# Swapping side chains on an antibody against a DUF5776 protein

Our target is the DUF5776 domain-containing protein from Enterococcus faecalis.

Target sequence: MQGIEYSSNGYPRLVTPQGYLTARKDIVLAAISNIDKYYTANPGRVVVMKDETFYNNADFTSKGAAVKKNTLVEVQGIEYSSNGYPRLVTRKGYLTARKDIVSAAISNIDNYYTENPVKIVMLVNDRYYTDLEFKTPGSPVKKGTTIRVQGIEYSKNGYPRLKTSQGYITSNKRYVQKVN

Starting antibody Fv, numbered sequentially along each chain: VH: EVKLHQSGAELVNPGASVKISCKAPGYSDTYEPYEWVKQRPGHGLEWIGEIRPSTGKANYNEKFKDKATFTADTSSNTAYMQLSSLTSDDSAVYYCAKFHDYYWGQGTTVTVSS VL: DIELTQSPSSMYASLGERVTITCKASQDIENKLNWFQQKPGKSPKTLIYHFDFLNDGVPSRFSGSGSGQDYSLIISSLEFEDMGIYYCLQRFQVPFTFGGGTKLELK

This is the structural model for those sequences.
């Protein structure tokens, strides 16, 4: 055995002087036809974009705890189901790797509030937005304004946003600060 | 209005150190960081780093972490950048600034002679 | 590091023309983009902050727009005093980075 290579679809294969051979059944699986719709490399942390469940196994035959939309989950790795679907491995079990159900969080997410700060003060002049993608500007908000935060919701690209009665504002700790 | 006033031009020998000051008015917000920027003739702008005067916390661009040291004195509303072990590559105009919505300083020209 | 790509690198325009300068970020920067102008031998002057807020004392012919990765500085009717070099700056995450500049010259 000279090593392991991965097929174009991400499956491991054993390399020998005579060619490729199967190490084990669970290593050599046919790629699913829509694998590009799944995370196949560890995204680090994901946001659950739709209400989901953790499972106790990679085949999703044993349900675990529920997980609500807008939950941030740390991913420890990726394992595959017996029929070739990638699964996110988490401390609470297995989670779907579908990109329309979970979304990778931004790489610098520790610079953001990810738990509702309840009340913040604006550190800069900024504005509310009517959407999570920050495409539709709303009312301006001045530096020094305190704002009650109703919760945290995430953009499609994994940016946390503070939900308020007047719209969404940045969750970035450079621009807002939790107050008591 | 906030206006930033920097110390004057410096002509220094290789290997020496220089300390540039940046003074803000007494009513300036001490929470907003002072930003430090390098501009060489015919080159782009490079962010050196920042210091938040209220906490003394500094963030350095990794490229400059062994070159620049920031301090701030809130009682005088003055921030400082010290450049050490100067070489000809350090010859530049250095600016302090506040990026949120305030002014740039007038710049300090540092010339490292042979 | 977040790269900012300004376009064009230089341009000529006539007085009264509408001028648009673009800045593209290598990732979403949450609208944390500033525009500033620098004239020869002078310090930079902040024109626009947080993508579209006009800085105090800046003529209303200047405006900003954009979102995500794509931002524009707009001069609605060019004046002679608007000649100079324009830069974008992202202040979304350290290290903060600058665009390469756009030199604006009279046609």
């Amino acid at each position: 055995m000279q090593g392991i290579e991965y097929s174009s679809n991400g499956y491991p294969r054993l390399v020998t002087p005579q060619g490729y051979l199967t190490a084990r059944k669970d290593i050599v699986l046919a790629a699913i036809s829509n694998i590009d719709k799944y995370y196949t490399a560890n995204p680090g942390r994901v946001v659950v974009m739709k209400d989901e469940t953790f499972y106790n196994n990679a085949d999703f035959t044993s349900k675990g705890a529920a997980v609500k939309k807008n939950t941030l989950v740390e991913v420890q790795g990726i394992e595959y189901s017996s029929n070739g679907y990638p699964r996110l491995v988490t401390r609470k079990g297995y989670l779907t790797a579908r990109k329309d159900i979970v979304s990778a969080a931004i790489s610098n997410i520790d610079n953001y509030y990810t738990e509702n700060p309840v009340k913040i003060v604006m550190l800069v002049n900024d504005r509310y937005y009517t959407d999570l993608e920050f495409k539709t500007p709303g009312s301006p908000v001045k530096k020094g304004t305190t704002i009650r935060v109703q919760g945290i919701e995430y953009s499609k690209n994994g940016y946390p946003r503070l939900k308020t009665s007047q719209g969404y504002i940045t969750s970035n700790k450079r621009y807002v600060q939790k107050v008591n | 209005e906030v206006k930033l006033h920097q110390s004057g031009a410096e002509l220094v020998n290789p290997g020496a150190s220089v300390k540039i000051s940046c003074k803000a008015p007494g009513y300036s917000d001490t929470y907003e960081p002072y930003e430090w920027v390098k501009q060489r003739p015919g080159h782009g702008l490079e962010w050196i780093g920042e210091i938040r005067p209220s906490t003394g916390k500094a963030n350095y661009n990794e490229k400059f972490k062994d070159k620049a040291t920031f301090t701030a004195d809130t009682s005088s509303n003055t921030a400082y950048m010290q450049l050490s072990s100067l070489t000809s590559d350090d010859s530049a105009v250095y600016y302090c600034a506040k990026f949120h919505d305030y002014y740039w300083g007038q710049g300090t020209t540092v010339t490292v002679s042979s | 590091d977040i790269e900012l790509t300004q376009s064009p690198s230089s341009m000529y325009a006539s007085l009264g023309e509408r001028v648009t300068i673009t800045c593209k970020a290598s990732q979403d920067i949450e609208n944390k983009l500033n525009w500033f102008q620098q004239k020869p031998g002078k310090s930079p002057k902040t024109l626009i902050y947080h993508f579209d807020f006009l800085n105090d004392g800046v003529p209303s012919r200047f405006s900003g727009s954009g979102s995500g990765q794509d931002y524009s500085l707009i001069i609605s009717s060019l004046e002679f005093e608007d000649m100079g070099i324009y830069y974008c700056l992202q202040r979304f995450q350290v290290p903060f980075t600058f665009g390469g500049g756009t030199k604006l010259e009279l046609k």

Every structure and outcome here is a computed prediction, and none has been tested at the bench.

## Round 1: VH E50Y

Under VH E50Y, interaction with the target is predicted to be disfavoured. In the starting design, our first template, this CDR-H2 glutamate forms a salt bridge with target R174. With tyrosine there, the complex has no reliable arrangement to inspect, but losing the negative partner for that arginine is a likely cost. We keep the glutamate.

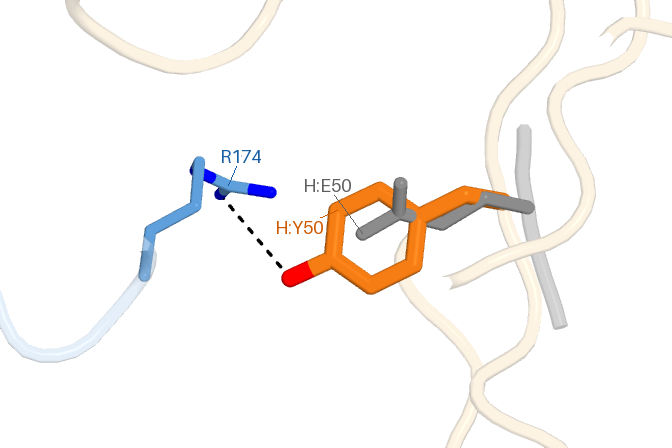
VH E50Y beside target R174, with the old side chain in gray, the new one in orange and the target in blue. Here and below, any dashes link polar atoms that lie close in one sampled model; a bond that most other predictions lack is treated as absent in the text.

## Round 2: VH Y102A + VL D28M + VL E30M

When we introduce VH Y102A + VL D28M + VL E30M, predicted binding weakens. VH Y102, in CDR-H3, has no consistent target contact, but the two CDR-L1 acids are busy. VL D28 rests against target Y159 and makes a backbone hydrogen bond to it. VL E30 pairs with target R161 and hydrogen-bonds to Y112 and T170.

The variant cannot be placed with confidence. Methionine's lack of charge is a reasonable suspect, though we cannot separate the three swaps. The template stands.

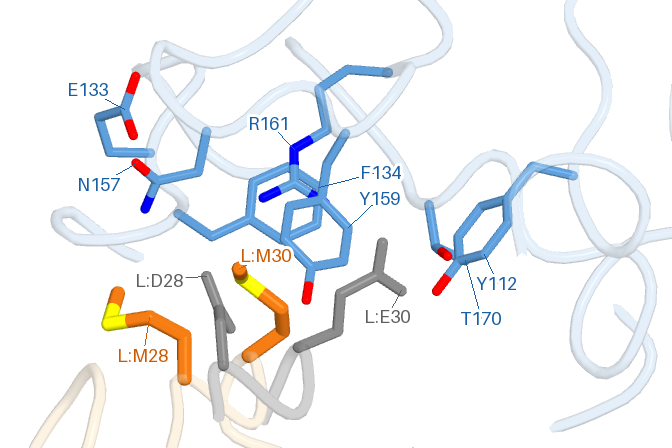
VL D28M + VL E30M among target residues including Y112, Y159, R161 and T170.

## Round 3: VL H50I

With VL H50I in place, the modelled antibody plausibly binds better. This CDR-L2 histidine hydrogen-bonds to target D126, whereas isoleucine leans against target Y175. Elsewhere, VL F92 gains a backbone hydrogen bond to target N172, and VL R91 replaces VH R52 as the positive charge crowding target R174. Perhaps the nonpolar contact and the new bond repay the bond lost. This becomes the template.

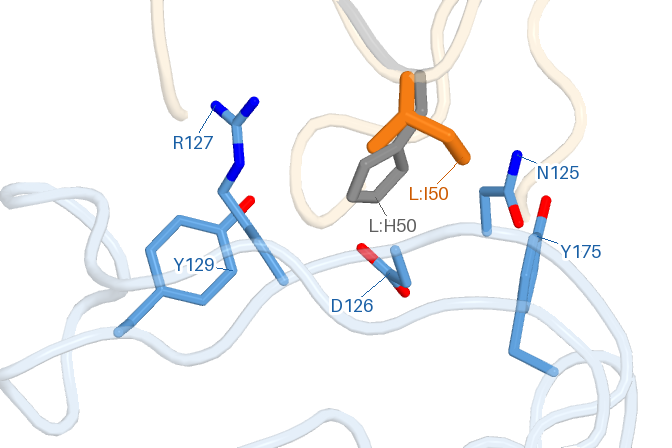
VL H50I with target N125, D126, R127, Y129 and Y175.

## Round 4: VH Y31R + VH P33Y + VL N31H

With VH Y31R + VH P33Y + VL N31H included, the antibody is expected to outbind the template. In CDR-H1, VH R31 keeps the contact with target L123 and adds a hydrogen bond to Q177. VH Y33 lies against target R174, which proline only grazes. In CDR-L1, VL H31 preserves asparagine's hydrogen bond to target Y129 and adds packing against Y129 and P137.

Nearby, VL D28 leaves target Y159 for a salt bridge with K135. Each swap adds something, so none can claim the gain alone. All three go forward.

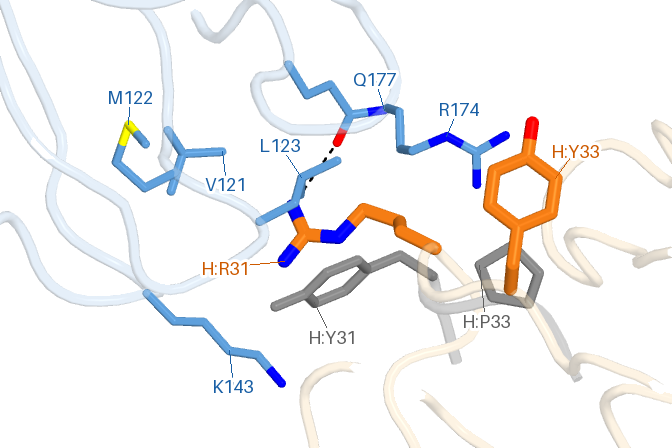
VH Y31R + VH P33Y near target residues including L123, R174 and Q177.

## Round 5: VH E50W

Under VH E50W, the computed interaction is strongly disfavoured. Again the salt bridge to target R174 is removed, and again no trustworthy pose emerges. Aromatic rings can stack on arginine, but our two attempts suggest that this spot needs the charge, lacks room for a ring, or both. The template is unchanged.

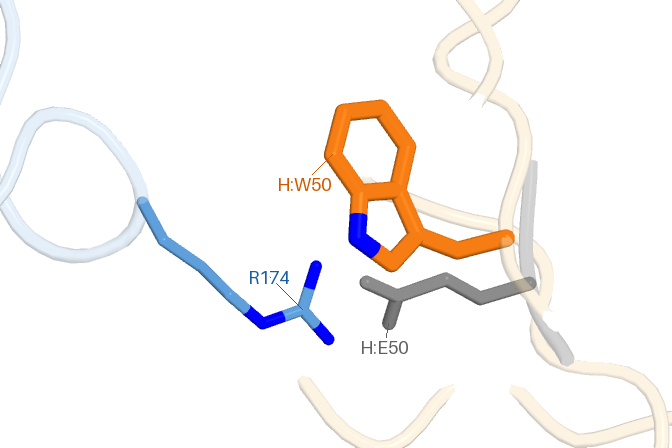
VH E50W beside target R174.

## Round 6: VL F92K

Put VL F92K into the template, and predicted binding drops. In CDR-L3, phenylalanine sits against target Y159. Lysine keeps that contact, hydrogen-bonds to Y159 and makes a backbone hydrogen bond to target N172.

Now look across the interface: VH R31 loses target L123 and Q177, and VH R52 loses its bond to the backbone of target K173. Those losses may outweigh the local gains. Phenylalanine stays.

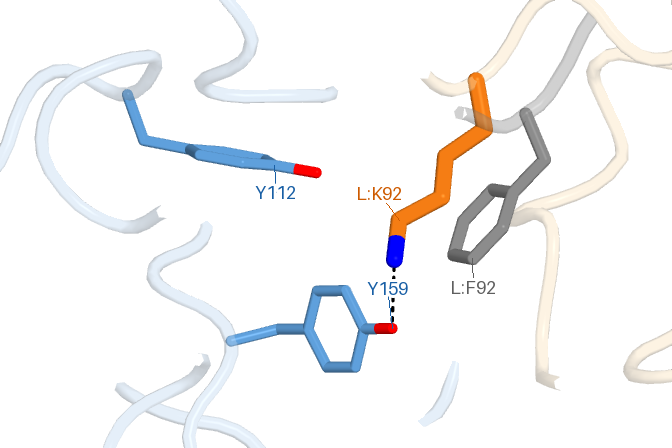
VL F92K with target Y112 and Y159.

## Round 7: VL H31V

With VL H31V, the modelled antibody plausibly binds worse. Histidine offers a hydrogen bond to target Y129 and a flat face for Y129 and P137. Valine, short and nonpolar, only brushes target Y129 and F134. VL D28 also gives up target K135 and returns to Y159. This position seems to reward both reach and polarity, and we keep histidine.

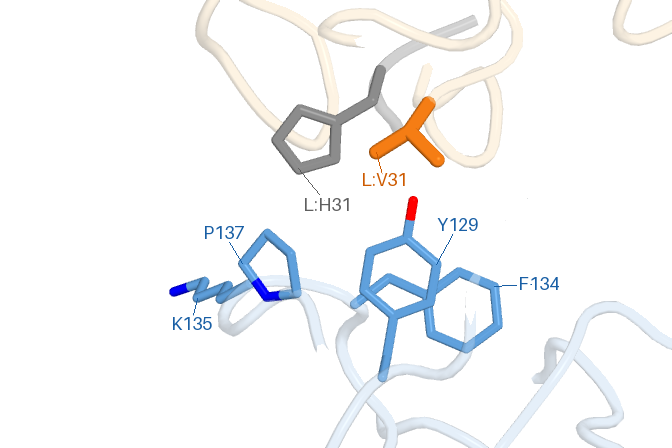
VL H31V with target Y129, F134, K135 and P137.

## Round 8: VL I50H

Once VL I50H is included, the antibody is expected to outbind the template by a wide margin. By now, isoleucine rests against target D126. Histidine hydrogen-bonds to that aspartate and lies against target R127, a sensible match for a charged patch.

Notice that this reverses round 3. The swaps from round 4 have arrived in between and may alter how this loop meets the target, though the contacts don't fully explain so large a gain. Histidine returns to the template.

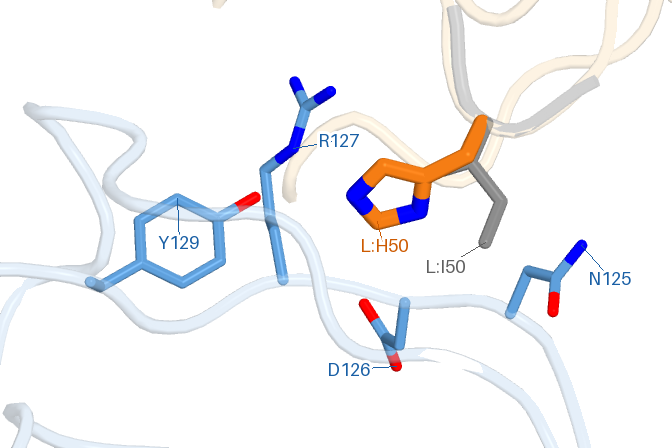
VL I50H with target N125, D126, R127 and Y129.

## Round 9: VL K32R

Under VL K32R, interaction is predicted to be favoured. At this CDR-L1 position, both side chains form a salt bridge with target D126 and press against Y175. The visible difference is at VL H50, which gains a hydrogen bond to target R127. Arginine's broad, flat charged group may fit better between an acid and a ring, helping its neighbour settle. We carry it forward.

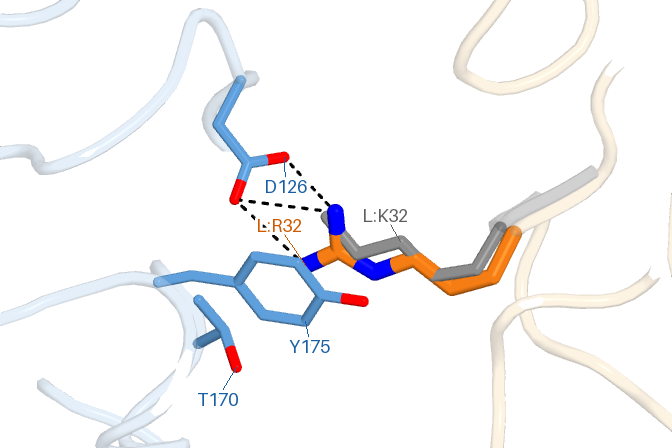
VL K32R with target D126, T170 and Y175.

## Round 10: VL Q93E

When VL Q93E is introduced, predicted binding is essentially unchanged. This CDR-L3 glutamine only skims target Y159, and glutamate makes similarly faint contact with target N108 and Y159. The added charge apparently has no partner here. The template keeps glutamine.

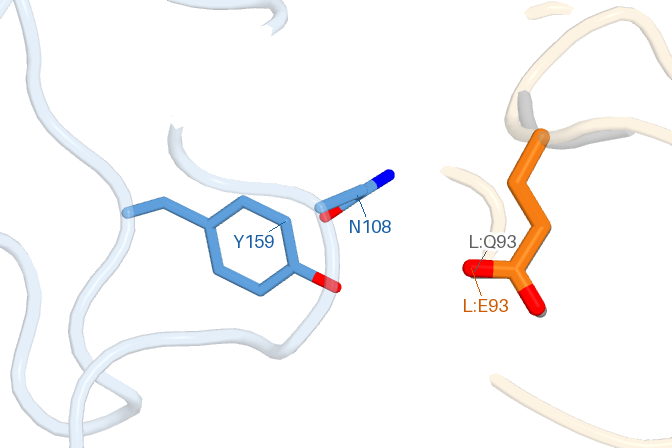
VL Q93E with target N108 and Y159.

## Round 11: VH R52P + VL H31L + VL Y49F

With VH R52P + VL H31L + VL Y49F in place, the modelled antibody plausibly binds far worse. In the template, VH R52 of CDR-H2 hydrogen-bonds to the backbone of target K173, VL H31 to target Y129, and the framework residue VL Y49 to target N125.

None of the new side chains can make such bonds, and proline may also distort its loop. With no dependable pose and three simultaneous swaps, we cannot assign the blame. We keep none of them.

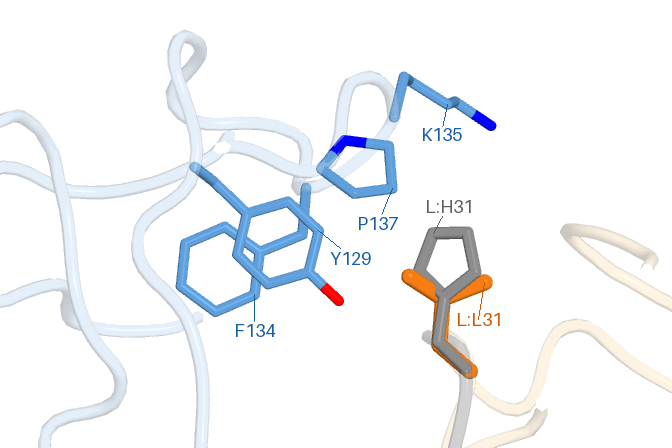
VL H31L, laid onto the template's pose, with target Y129, F134, K135 and P137.

## Round 12: VL R32G

As long as it carries VL R32G, the antibody is expected to fall far short of the template. Glycine has no side chain, so the salt bridge to target D126 and the contact with Y175 disappear. VL E30 and VL H50 also lose their hydrogen bonds to target Y129 and R127, respectively. The arginine appears to support its neighbours, and it stays.

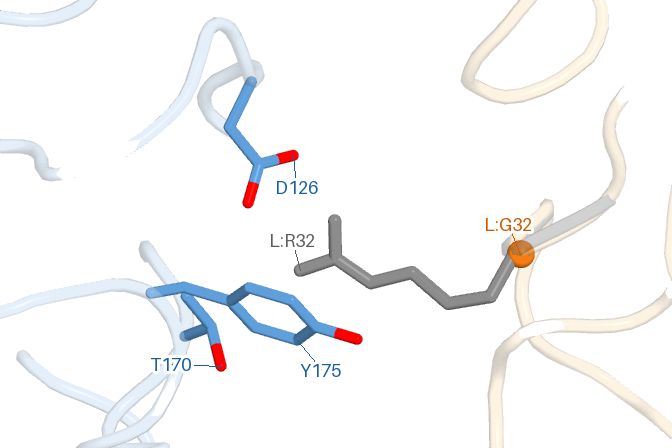
VL R32G with target D126, T170 and Y175.

## Round 13: VH S28A

Under VH S28A, the computed interaction is more or less unaffected. Neither serine nor alanine at this CDR-H1 position makes lasting contact with the target, so the hydroxyl probably contributes little. We leave the template alone.

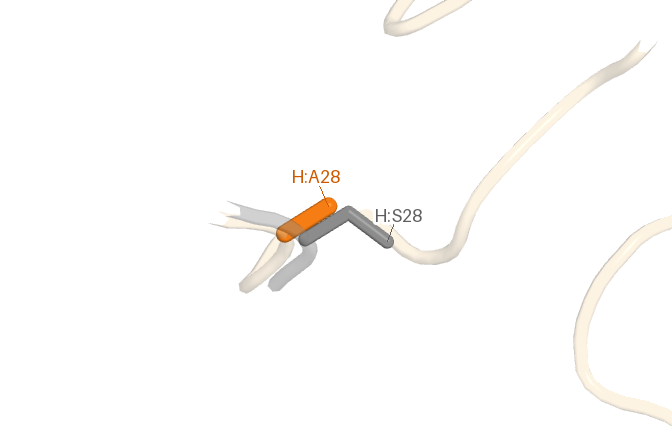
VH S28A, with no target residue close enough to draw.

## Round 14: VL Y49W

When VL Y49W enters the template, predicted binding weakens. Tyrosine both touches target N125 and hydrogen-bonds to it. Tryptophan keeps the touch but loses the bond, and VL F53 loses contact with target D126. A larger ring seems a poor substitute for a well-placed hydroxyl, so tyrosine stays.

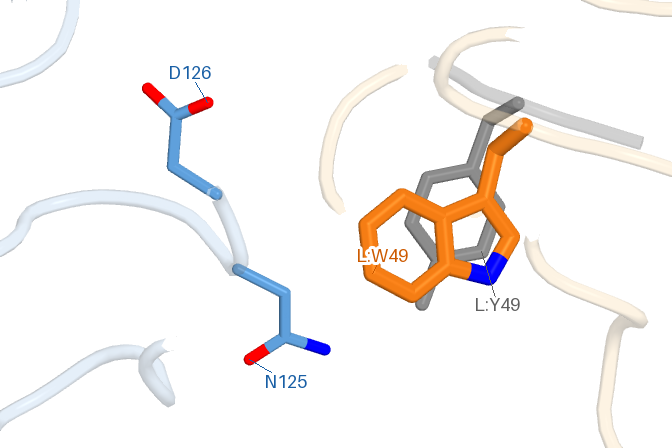
VL Y49W with target N125 and D126.

## What this target wants from a binder

Our best design is the template from round 9, carrying VH Y31R + VH P33Y + VL N31H + VL K32R. It is predicted to bind far better than the start, with a confidently modelled interface.

Final sequence: VH: EVKLHQSGAELVNPGASVKISCKAPGYSDTREYYEWVKQRPGHGLEWIGEIRPSTGKANYNEKFKDKATFTADTSSNTAYMQLSSLTSDDSAVYYCAKFHDYYWGQGTTVTVSS VL: DIELTQSPSSMYASLGERVTITCKASQDIEHRLNWFQQKPGKSPKTLIYHFDFLNDGVPSRFSGSGSGQDYSLIISSLEFEDMGIYYCLQRFQVPFTFGGGTKLELK

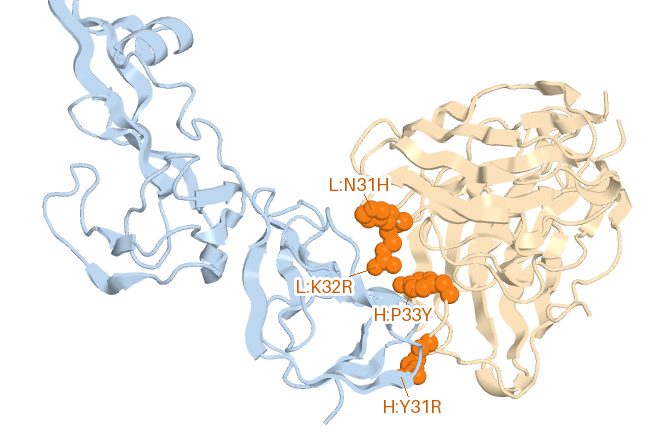
The whole final complex, with the target in pale blue, the binder in pale orange and side chains that differ from the start as orange spheres.

The predictions favour matched charges, most clearly arginine at VL 32 against target D126 and Y175, and glutamate at VH 50 against target R174. The acids VL D28, VL E30, VL D52 and VH E32 meet target K135, R161, R127 and K143, respectively, though none is tested alone.

They also favour rings that hydrogen-bond: histidine at VL 31 for target Y129, tyrosine at VL 49 for target N125, and, in this final background, histidine at VL 50 for target R127. VH R31 and VH Y33 are supported only as part of a group, while VL 92 prefers phenylalanine to lysine beside target Y159.

What should we avoid? The predictions argue against large aromatics at VH 50, glycine at VL 32, valine at VL 31, tryptophan at VL 49, and removing several polar contacts at once. The mild swaps at VH 28 and VL 93 make little difference. And as VL 50 shows, a preference is worth revisiting once other positions have changed.